User: A phenylalanine sits at the end of a helix on this target, with arginines, a lysine and acidic residues close by. What makes a nanobody better at holding that surface? The target is the zinc finger DksA/TraR C4-type domain-containing protein from Rhodospirillaceae.
Target sequence: MCTEPDYNFFLRLLQEQKVQLQELIDNVRDNARPVELDQTKVGRLSRMDAMQSQAMAKETQRRRKTDITRIDAAIKRIKDADYGFCCVCDELIPKKRLEFDPATTTCVQCAQTHARPN
Starting nanobody: EVQLVESGGGLVQTGGSLRLSCTASGSLSLFLNIGWYRQVPGTQYELVAGINIVGHAVYEDSVKGRFTISRDNAKNTLYLQMNSLKPEDTGMYYCAGSYGGSDLDSWGQGTQVTVSS

A model of the two together, with the target as the first chain:
Amino acid sequence: MCTEPDYNFFLRLLQEQKVQLQELIDNVRDNARPVELDQTKVGRLSRMDAMQSQAMAKETQRRRKTDITRIDAAIKRIKDADYGFCCVCDELIPKKRLEFDPATTTCVQCAQTHARPN
Amino acid sequence: EVQLVESGGGLVQTGGSLRLSCTASGSLSLFLNIGWYRQVPGTQYELVAGINIVGHAVYEDSVKGRFTISRDNAKNTLYLQMNSLKPEDTGMYYCAGSYGGSDLDSWGQGTQVTVSS
Repeated sequence: MCTEPDYNFFLRLLQEQKVQLQELIDNVRDNARPVELDQTKVGRLSRMDAMQSQAMAKETQRRRKTDITRIDAAIKRIKDADYGFCCVCDELIPKKRLEFDPATTTCVQCAQTHARPN
Repeated sequence: EVQLVESGGGLVQTGGSLRLSCTASGSLSLFLNIGWYRQVPGTQYELVAGINIVGHAVYEDSVKGRFTISRDNAKNTLYLQMNSLKPEDTGMYYCAGSYGGSDLDSWGQGTQVTVSS
């Protein structure tokens, strides 16, 4: 009875997250360009801070684009009727975990096992 | 690799409050999603609260209205304010998140929360 509403809910959530993520990618793209015109006393130290900020922005953009790929894969799993199951243990992923990360492919138990310990 | 270190746990009476902190060794903004998980020994991990990829908070039903997740990017710290604590909230609390491309990239060592009757 509830299967189709659940798929529609998560499809909409994934599409909304993709739109928001794409907007973030688009808005930051110009900020990742080198800025070479500041020739004032702000000098080398200010330029190093700007270059560090650009590097962080570029890494953030790369990760956002990677997450677009995860979202597209999750949308495909919904279309294939293969969504919501842990790919390691085959158990249903709890609804709140899917609401938190609808692109996830693992339950928390399996994800924790593969996470790098600190 | 960004390391996550939890703090702020302890022993508290029913109805009390605690504030958990999770400090990142790098920039917290590199996590696309990050949250708090908990486990009572011998049980499965469960999401308690998280900030999803679009910046919205998600809460487990049993804690909604009592717990508040927030983050301070200037301090590279994620917080969990826990109010009206119950014995059922007892467990080890972990900070964990993903940079993208993986379901979970970093998982802290945890901080114990014990709520006495």

Model: That residue is target Phe100, counting sequentially along each chain. In the starting model, binder residues Asn33, Leu47, Asn52 and Val58 rest against it. Nearby, binder Asp61 forms a salt bridge with target Lys96, and binder Asp103 forms one with target Arg70. Every structure here, and every gain, loss or tie, is a computer estimate, not a measurement.

User: Take Gly100 to Ser with Ser102 to Gly, both in CDR3.

Model: In the baseline, Gly100 grazes target Arg63, Thr66, Asp67 and Arg70, and Ser102 grazes Arg70. Predicted affinity falls sharply. Ser100 now rests against Arg63 and Asp67, but the whole binder shifts and its Leu32 lets go of those same two residues. Added bulk at 100 may disturb a close fit, though the pair can't be separated. The baseline stands.

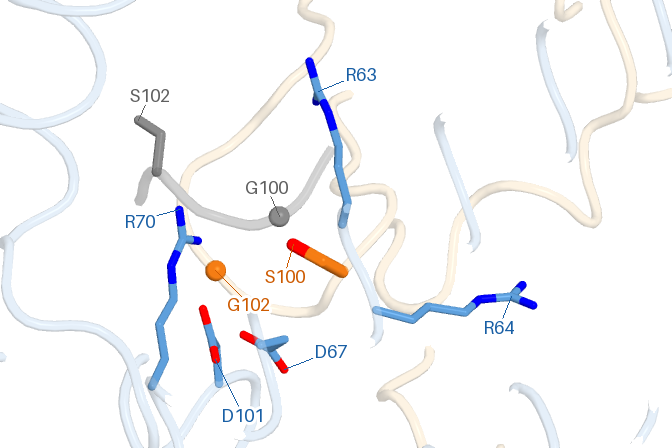
Gly100 to Ser and Ser102 to Gly near target Arg63, Asp67 and Arg70; old side chains gray, new ones orange, target residues blue. Throughout, dashed lines are the polar contacts of just the one model drawn; the text goes by what most predictions agree on, which may be fewer bonds.

User: And Gly101 to Ser with Ser102 to Gly?

Model: Gly101 skims target Thr66, Asp67 and Arg70; Ser102 skims Arg70. This variant comes out behind in the prediction. The new residues still only skim the target, while binder Asp103 loses its salt bridge with Arg70 and its packing against Thr104. Glycine's extra flexibility at 102 may loosen the loop. The baseline is unchanged.

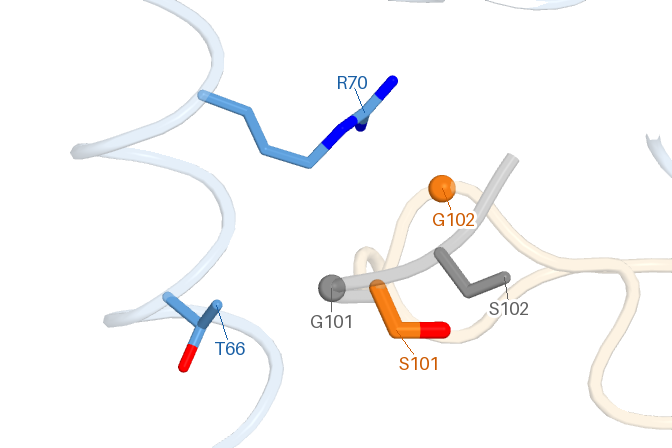
Gly101 to Ser and Ser102 to Gly beside target Thr66 and Arg70.

User: In CDR1, how about Leu32 to Phe with Gly35 to Thr?

Model: Leu32 lies against target Arg63, Arg64 and Asp67, and Gly35 just reaches Phe100. The modelled interface deteriorates. Phe32 leaves both arginines for Leu21 while keeping Asp67; Thr35 settles on Phe100, but binder Asn52 loses it. Bulk in place of Gly35 may unsettle its neighbours. Neither substitution is kept.

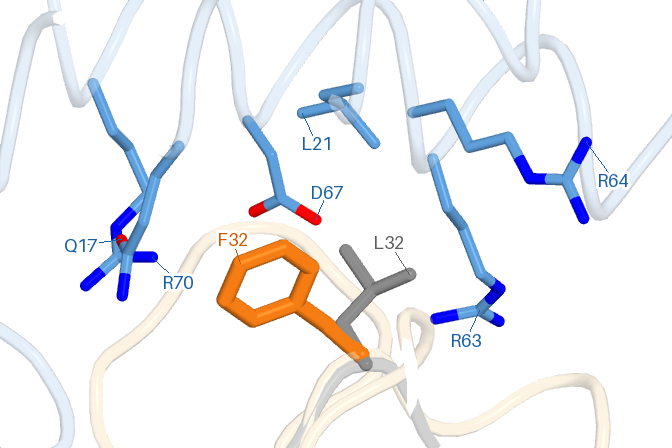
Leu32 to Phe among target Leu21, Arg63, Arg64 and Asp67.

User: Back in CDR3, what of Gly101 to Arg with Asp105 to Ser?

Model: Gly101 skims Thr66, Asp67 and Arg70 on the target, and Asp105 skims Arg116. The pair is expected to reduce affinity. Arg101 finds no lasting partner and Ser105 only brushes Ala115, although binder Asn33 gains a hydrogen bond to target Asp101. Adding positive charge and removing negative charge probably suits these arginines poorly. The baseline stays.

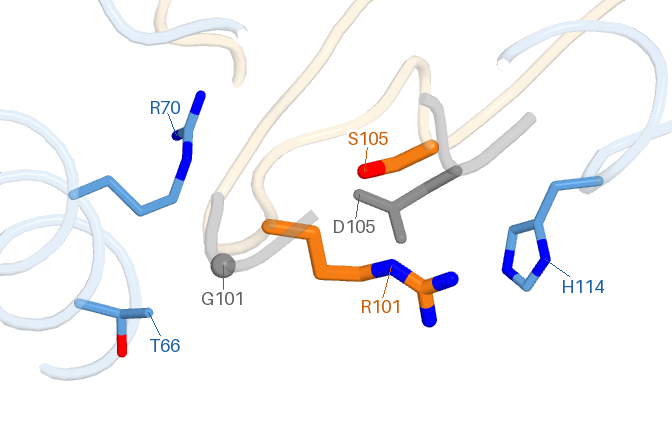
Gly101 to Arg and Asp105 to Ser near target Thr66, Arg70 and His114.

User: Suppose both CDR3 acids are neutralised: Asp103 to Asn, Asp105 to Gln.

Model: Asp103 is busy: besides its salt bridge with target Arg70, it hydrogen-bonds to Thr104, Thr105 and Thr106, despite sitting near the like-charged Asp101. Asp105 merely grazes Arg116. Predicted affinity falls. Asn103 is left brushing Arg116, Gln105 has no steady partner, and the binder shifts, taking Leu32 off Arg63 and Arg64. Lost negative charge beside arginines is one possible reason. Nothing carries over.

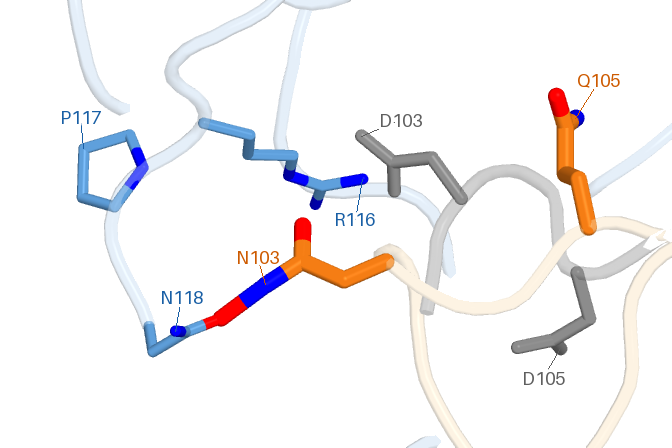
Asp103 to Asn and Asp105 to Gln near target Arg116, Pro117 and Asn118, with the old binder laid onto the new pose.

User: Tyr99 to Lys with Leu104 to Ile, also in CDR3?

Model: Tyr99 rests on target Arg63, and Leu104 on Ala111, Gln112 and Ala115. The variant comes out behind the baseline in the prediction. Neither new residue holds the target, and the binder shifts, though its Asp105 gains a salt bridge with Arg63. Lysine next to an arginine invites repulsion; why Ile104 lets go is unclear. The baseline remains.

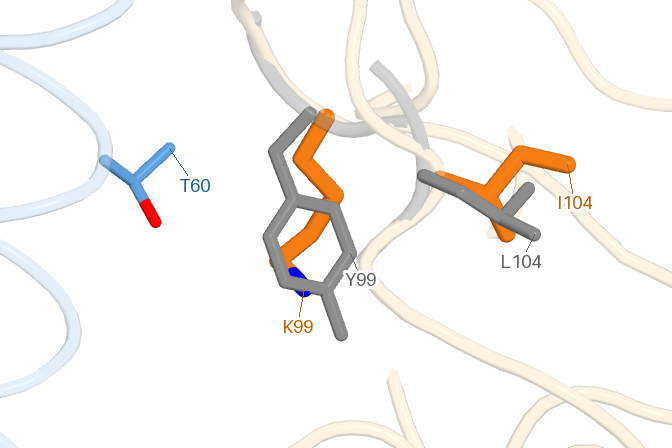
Tyr99 to Lys and Leu104 to Ile near target Thr60, with the old binder laid onto the new pose.

User: Would a lysine do at 101, so Gly101 to Lys with Asp105 to Ser?

Model: The old residues are the same light touches on Thr66, Asp67 and Arg70, and on Arg116. Here too the modelled interface deteriorates. Lys101 does rest on target Thr66, and binder Asn33 reaches Asp101, but Leu32 loses Arg64. The charge change is again a plausible cause, and again the two substitutions can't be told apart. The baseline holds.

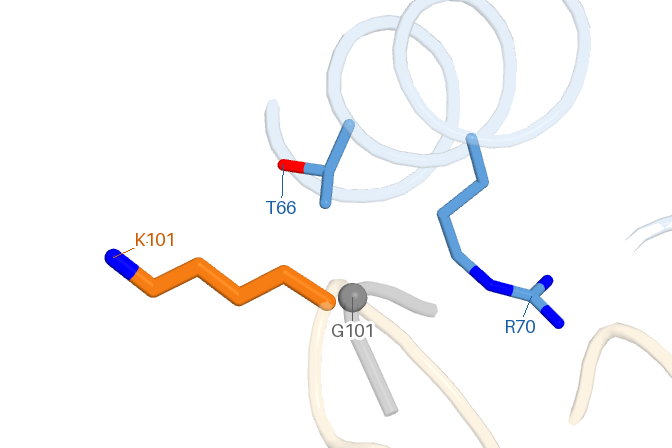
Gly101 to Lys beside target Thr66 and Arg70.

User: Asn33 to Met in CDR1, with Gly101 to Ser in CDR3?

Model: Asn33 lies against target Phe100, while Gly101 skims Thr66, Asp67 and Arg70. Predicted affinity drops steeply. The model no longer settles on a reliable placement, so there are no contacts to read. Methionine's longer side chain may fit badly by Phe100, but that is a guess. The baseline is kept.

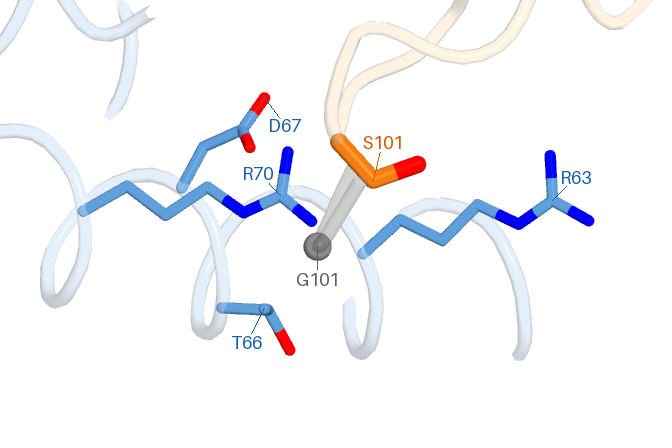
Gly101 to Ser near target Arg63, Thr66, Asp67 and Arg70.

User: What about Tyr99 to Pro with Ser102 to Trp in CDR3?

Model: Tyr99 rests on target Arg63, and Ser102 skims Arg70. The pair is expected to reduce affinity. Pro99 keeps Arg63, yet Trp102 only brushes His114, and binder Asn52 comes off Phe100. Tryptophan may simply be too bulky where a small serine sat. Neither change is adopted.

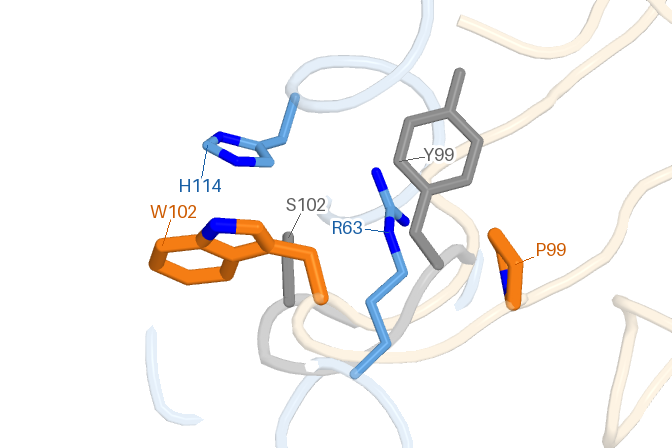
Tyr99 to Pro and Ser102 to Trp near target Arg63 and His114.

User: Ile51 to Thr in CDR2, with Asp103 to Leu in CDR3?

Model: Ile51 just reaches target Phe100; Asp103 has its salt bridge to Arg70 and its threonine hydrogen bonds. The prediction puts this variant behind. Thr51 sits much as before, Leu103 moves against His114, and binder Tyr45 loses its packing on Val108 and Gln109. Leucine can't replace aspartate's polar contacts, which may matter here. The baseline stands.

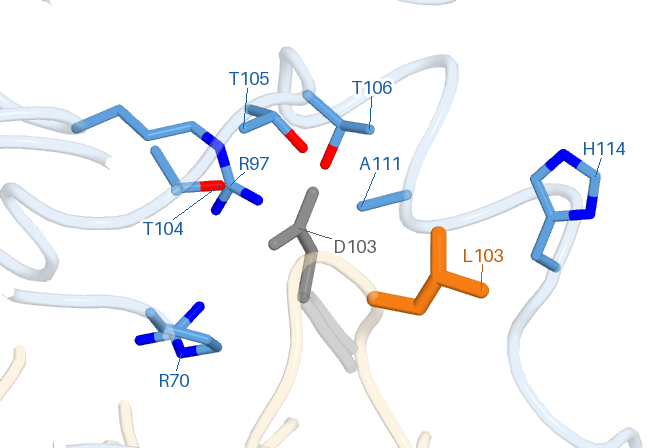
Asp103 to Leu among target Arg70, Thr104, Thr105, Thr106 and His114.

User: Gly35 to Leu in CDR1 with Tyr59 to Glu in CDR2?

Model: Both are light touches in the baseline, Gly35 on target Phe100 and Tyr59 on Lys96. Predicted affinity falls. Leu35 rests on Phe100, but Glu59 still only skims Lys96 despite its opposite charge. The binder shifts, and Leu32 loses Arg63 and Arg64. As with Thr35, bulk in place of glycine may be the trouble. The baseline is unaltered.

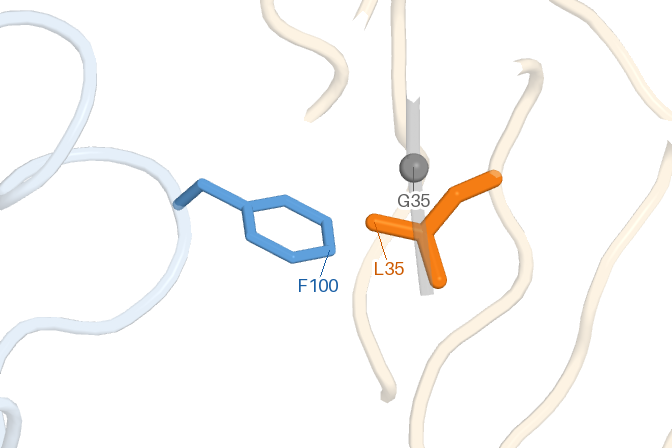
Gly35 to Leu against target Phe100.

User: Maybe keep the charge: Asp103 to Glu, with Leu30 to Ile in CDR1?

Model: Asp103 holds Arg70 and the three threonines; Leu30 rests on target Glu59. Even so, the modelled interface deteriorates. Glu103 lies against His114 instead of pairing with Arg70, Ile30 only skims Arg63, and the binder shifts. Glutamate's extra length may misplace its charge. The pair is dropped.

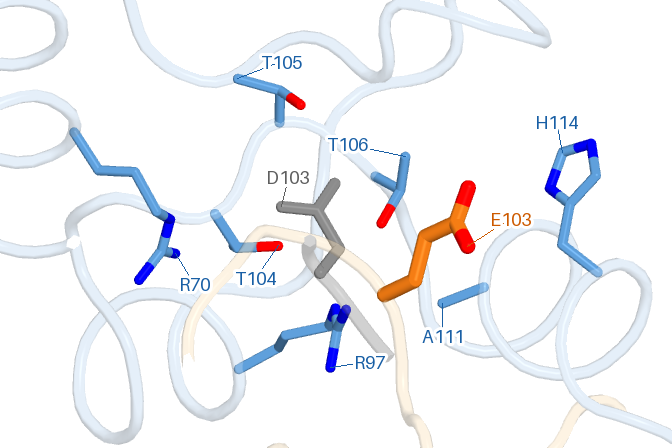
Asp103 to Glu among target Arg70, Thr104, Thr105, Thr106 and His114.

User: Val54 to Ile in CDR2, with Gly101 to Ser in CDR3?

Model: Val54 lies on target Gln17 and Gln20, and Gly101 skims Thr66, Asp67 and Arg70. This one comes out ahead in the prediction. Ile54 covers the same two glutamines, and Ser101 has no steady partner, so the contacts hardly explain the gain; isoleucine's slightly larger surface may help. Both substitutions join the baseline.

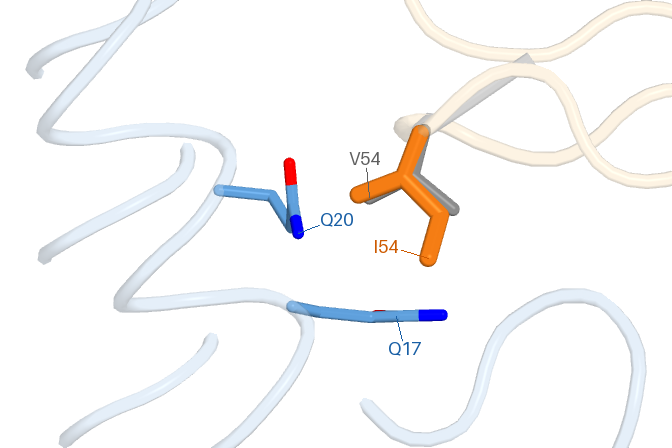
Val54 to Ile against target Gln17 and Gln20.

User: On that new baseline, Leu32 to Arg in CDR1 with Asp103 to Tyr in CDR3?

Model: Leu32 touches target Arg63, Arg64 and Asp67; Asp103 has the Arg70 salt bridge and the threonine hydrogen bonds. The modelled interface improves. Arg32 forms a salt bridge with Asp67, despite the like charge of Arg64, and Tyr103 rests on Thr106 and His114. Binder Ser102 also gains hydrogen bonds to Arg70, Arg97 and Thr105. These new contacts may outweigh what Asp103 gave up, so losing its contacts need not be costly in itself. Both substitutions are carried forward, with credit shared.

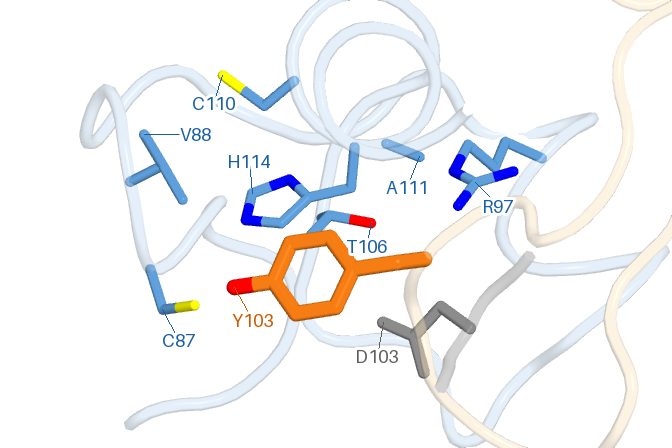
Asp103 to Tyr near target Arg97, Thr106, Ala111 and His114.

User: Does Arg32 to Leu, with Asn52 to Thr in CDR2, change anything?

Model: Arg32 has its salt bridge with target Asp67 and rests on Arg63; Asn52 lies on Phe100. Predicted affinity falls sharply. Thr52 keeps Phe100, but Leu32 keeps only Asp67, without the charge pairing, and Ser102 loses its hydrogen bonds to Arg70 and Arg97. The missing salt bridge is a likely factor, not a proven one. The baseline stays.

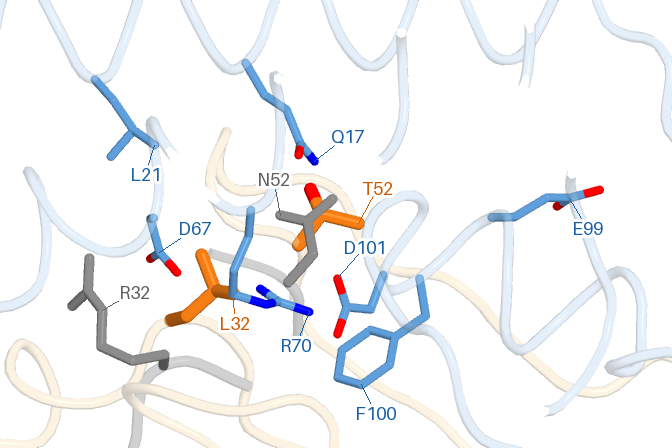
Arg32 to Leu and Asn52 to Thr near target Asp67, Arg70 and Phe100.

User: Two small swaps, then: Asn33 to Thr and Ser101 to Ala?

Model: Asn33 lies on target Phe100 and Ser101 skims Arg70. Affinity is expected to stay about the same. Thr33 keeps Phe100 and Ala101 still skims Arg70. Ser102 loses its hydrogen bond to Arg70, while Tyr99 settles on Arg63. Similar side-chain size may explain the tie. The baseline is not replaced.

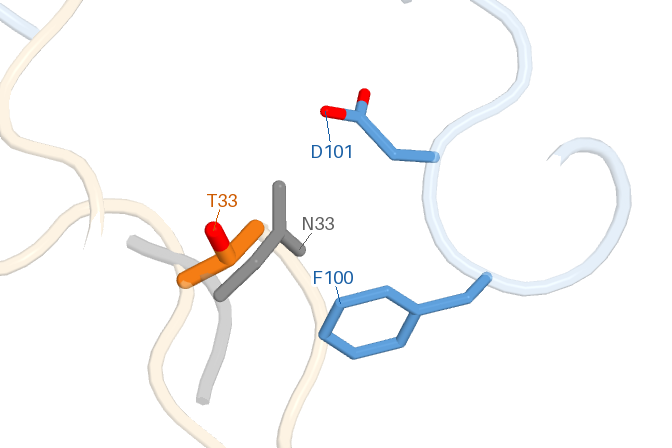
Asn33 to Thr near target Phe100 and Asp101.

User: Arg32 to Ile with Gly100 to Leu?

Model: Arg32 pairs with target Asp67, and the backbone of Gly100 hydrogen-bonds to Arg70. The variant falls far behind in the prediction. Ile32 touches only Asp67, Leu100 rests on Arg63 and Thr66, and Ser102 loses several hydrogen bonds. An uncharged side chain can't form the Asp67 salt bridge, though Leu100 may be equally to blame. Neither is kept.

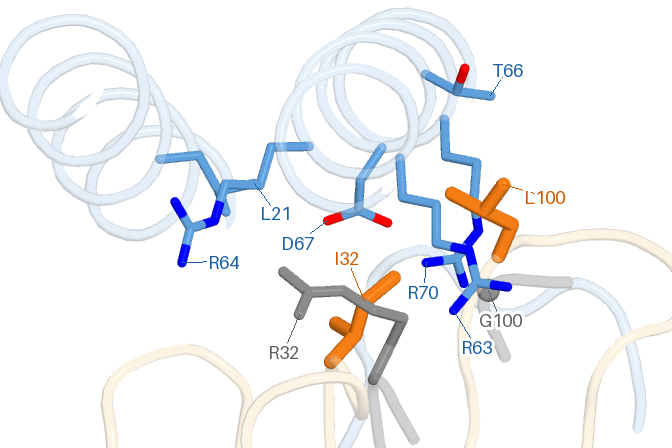
Arg32 to Ile and Gly100 to Leu among target Arg63, Thr66, Asp67 and Arg70.

User: And Arg32 to Leu with Ser102 to Gly?

Model: Besides Arg32's salt bridge, this removes Ser102, which hydrogen-bonds to target Arg70, Arg97, Thr105 and Thr106. The pair is expected to reduce affinity greatly. Leu32 still touches Arg63 and Asp67, but Gly102 keeps only a backbone hydrogen bond to Thr106. Glycine has no side chain to replace serine's hydrogen bonds, a probable part of the loss. The baseline holds.

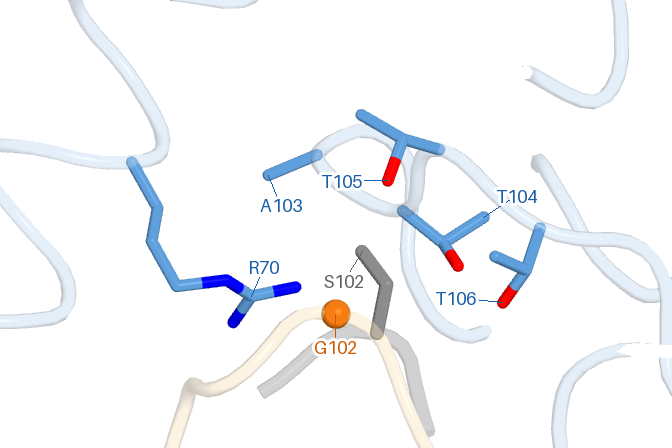
Ser102 to Gly among target Arg70, Thr104, Thr105 and Thr106.

User: Tyr99 to Phe with Tyr103 to Val?

Model: Tyr99 skims target Arg63, while Tyr103 rests on Thr106 and His114. Predicted affinity falls. Phe99 sits more firmly on Arg63, but Val103 keeps only His114, and Ser102 loses its hydrogen bonds to Arg70 and Arg97. Valine is smaller and not aromatic, so it may cover too little. The baseline stays.

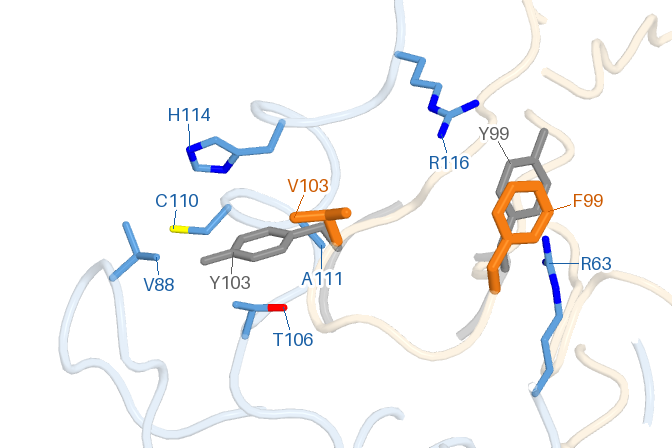
Tyr99 to Phe and Tyr103 to Val near target Arg63, Thr106 and His114.

User: Which design leads overall?

Model: The one carrying Leu32 to Arg, Val54 to Ile, Gly101 to Ser and Asp103 to Tyr. It is predicted to be far better than the start, with moderate confidence in its modelled interface.
Leading design: EVQLVESGGGLVQTGGSLRLSCTASGSLSLFRNIGWYRQVPGTQYELVAGINIIGHAVYEDSVKGRFTISRDNAKNTLYLQMNSLKPEDTGMYYCAGSYGSSYLDSWGQGTQVTVSS

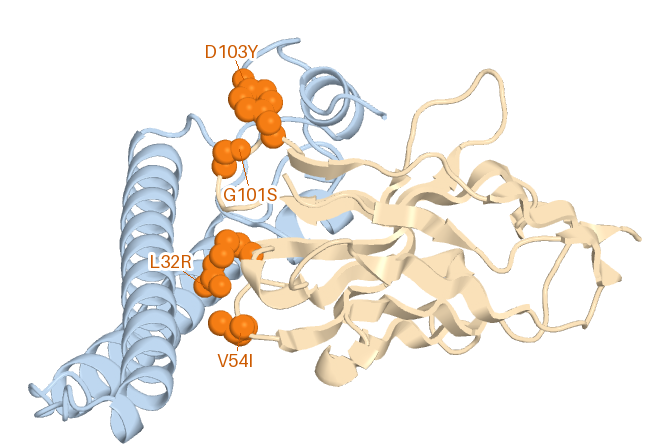
The whole complex, target pale blue and binder pale orange, with the side chains that differ from the start, at 32, 54, 101 and 103, as orange spheres.

User: So what does this target want from a binder?

Model: The predictions favor a snug cover over target Phe100, from binder Asn33, Leu47, Asn52 and Val58. Threonine at 33 is tolerated; methionine there came with a lost pose. Position 35 seems best left as glycine, since both larger residues tried there fell behind.

At 32, they favor arginine, which can pair with target Asp67. Each variant that removed it fell sharply, though always with a second substitution. At 54, isoleucine over Gln17 and Gln20 is a reasonable choice, with its share of the gain unproven.

In CDR3, keep glycine at 100 and serine at 102; every variant that changed either one lost ground. Position 101 accepts small residues such as serine or alanine, while arginine and lysine fell behind, each alongside the loss of Asp105. At 103, tyrosine over Thr106 and His114 is favored, while asparagine, leucine, glutamate and valine all trailed in their pairs. Avoid bulk at 100 and 102, and added positive charge at 99 and 101, near Arg63 and Arg70.

The framework contacts, such as Asp61 with Lys96 and Tyr45 and Trp107 over Val108 and Gln112, were never varied. They are sensible to keep, but their worth is untested even in prediction.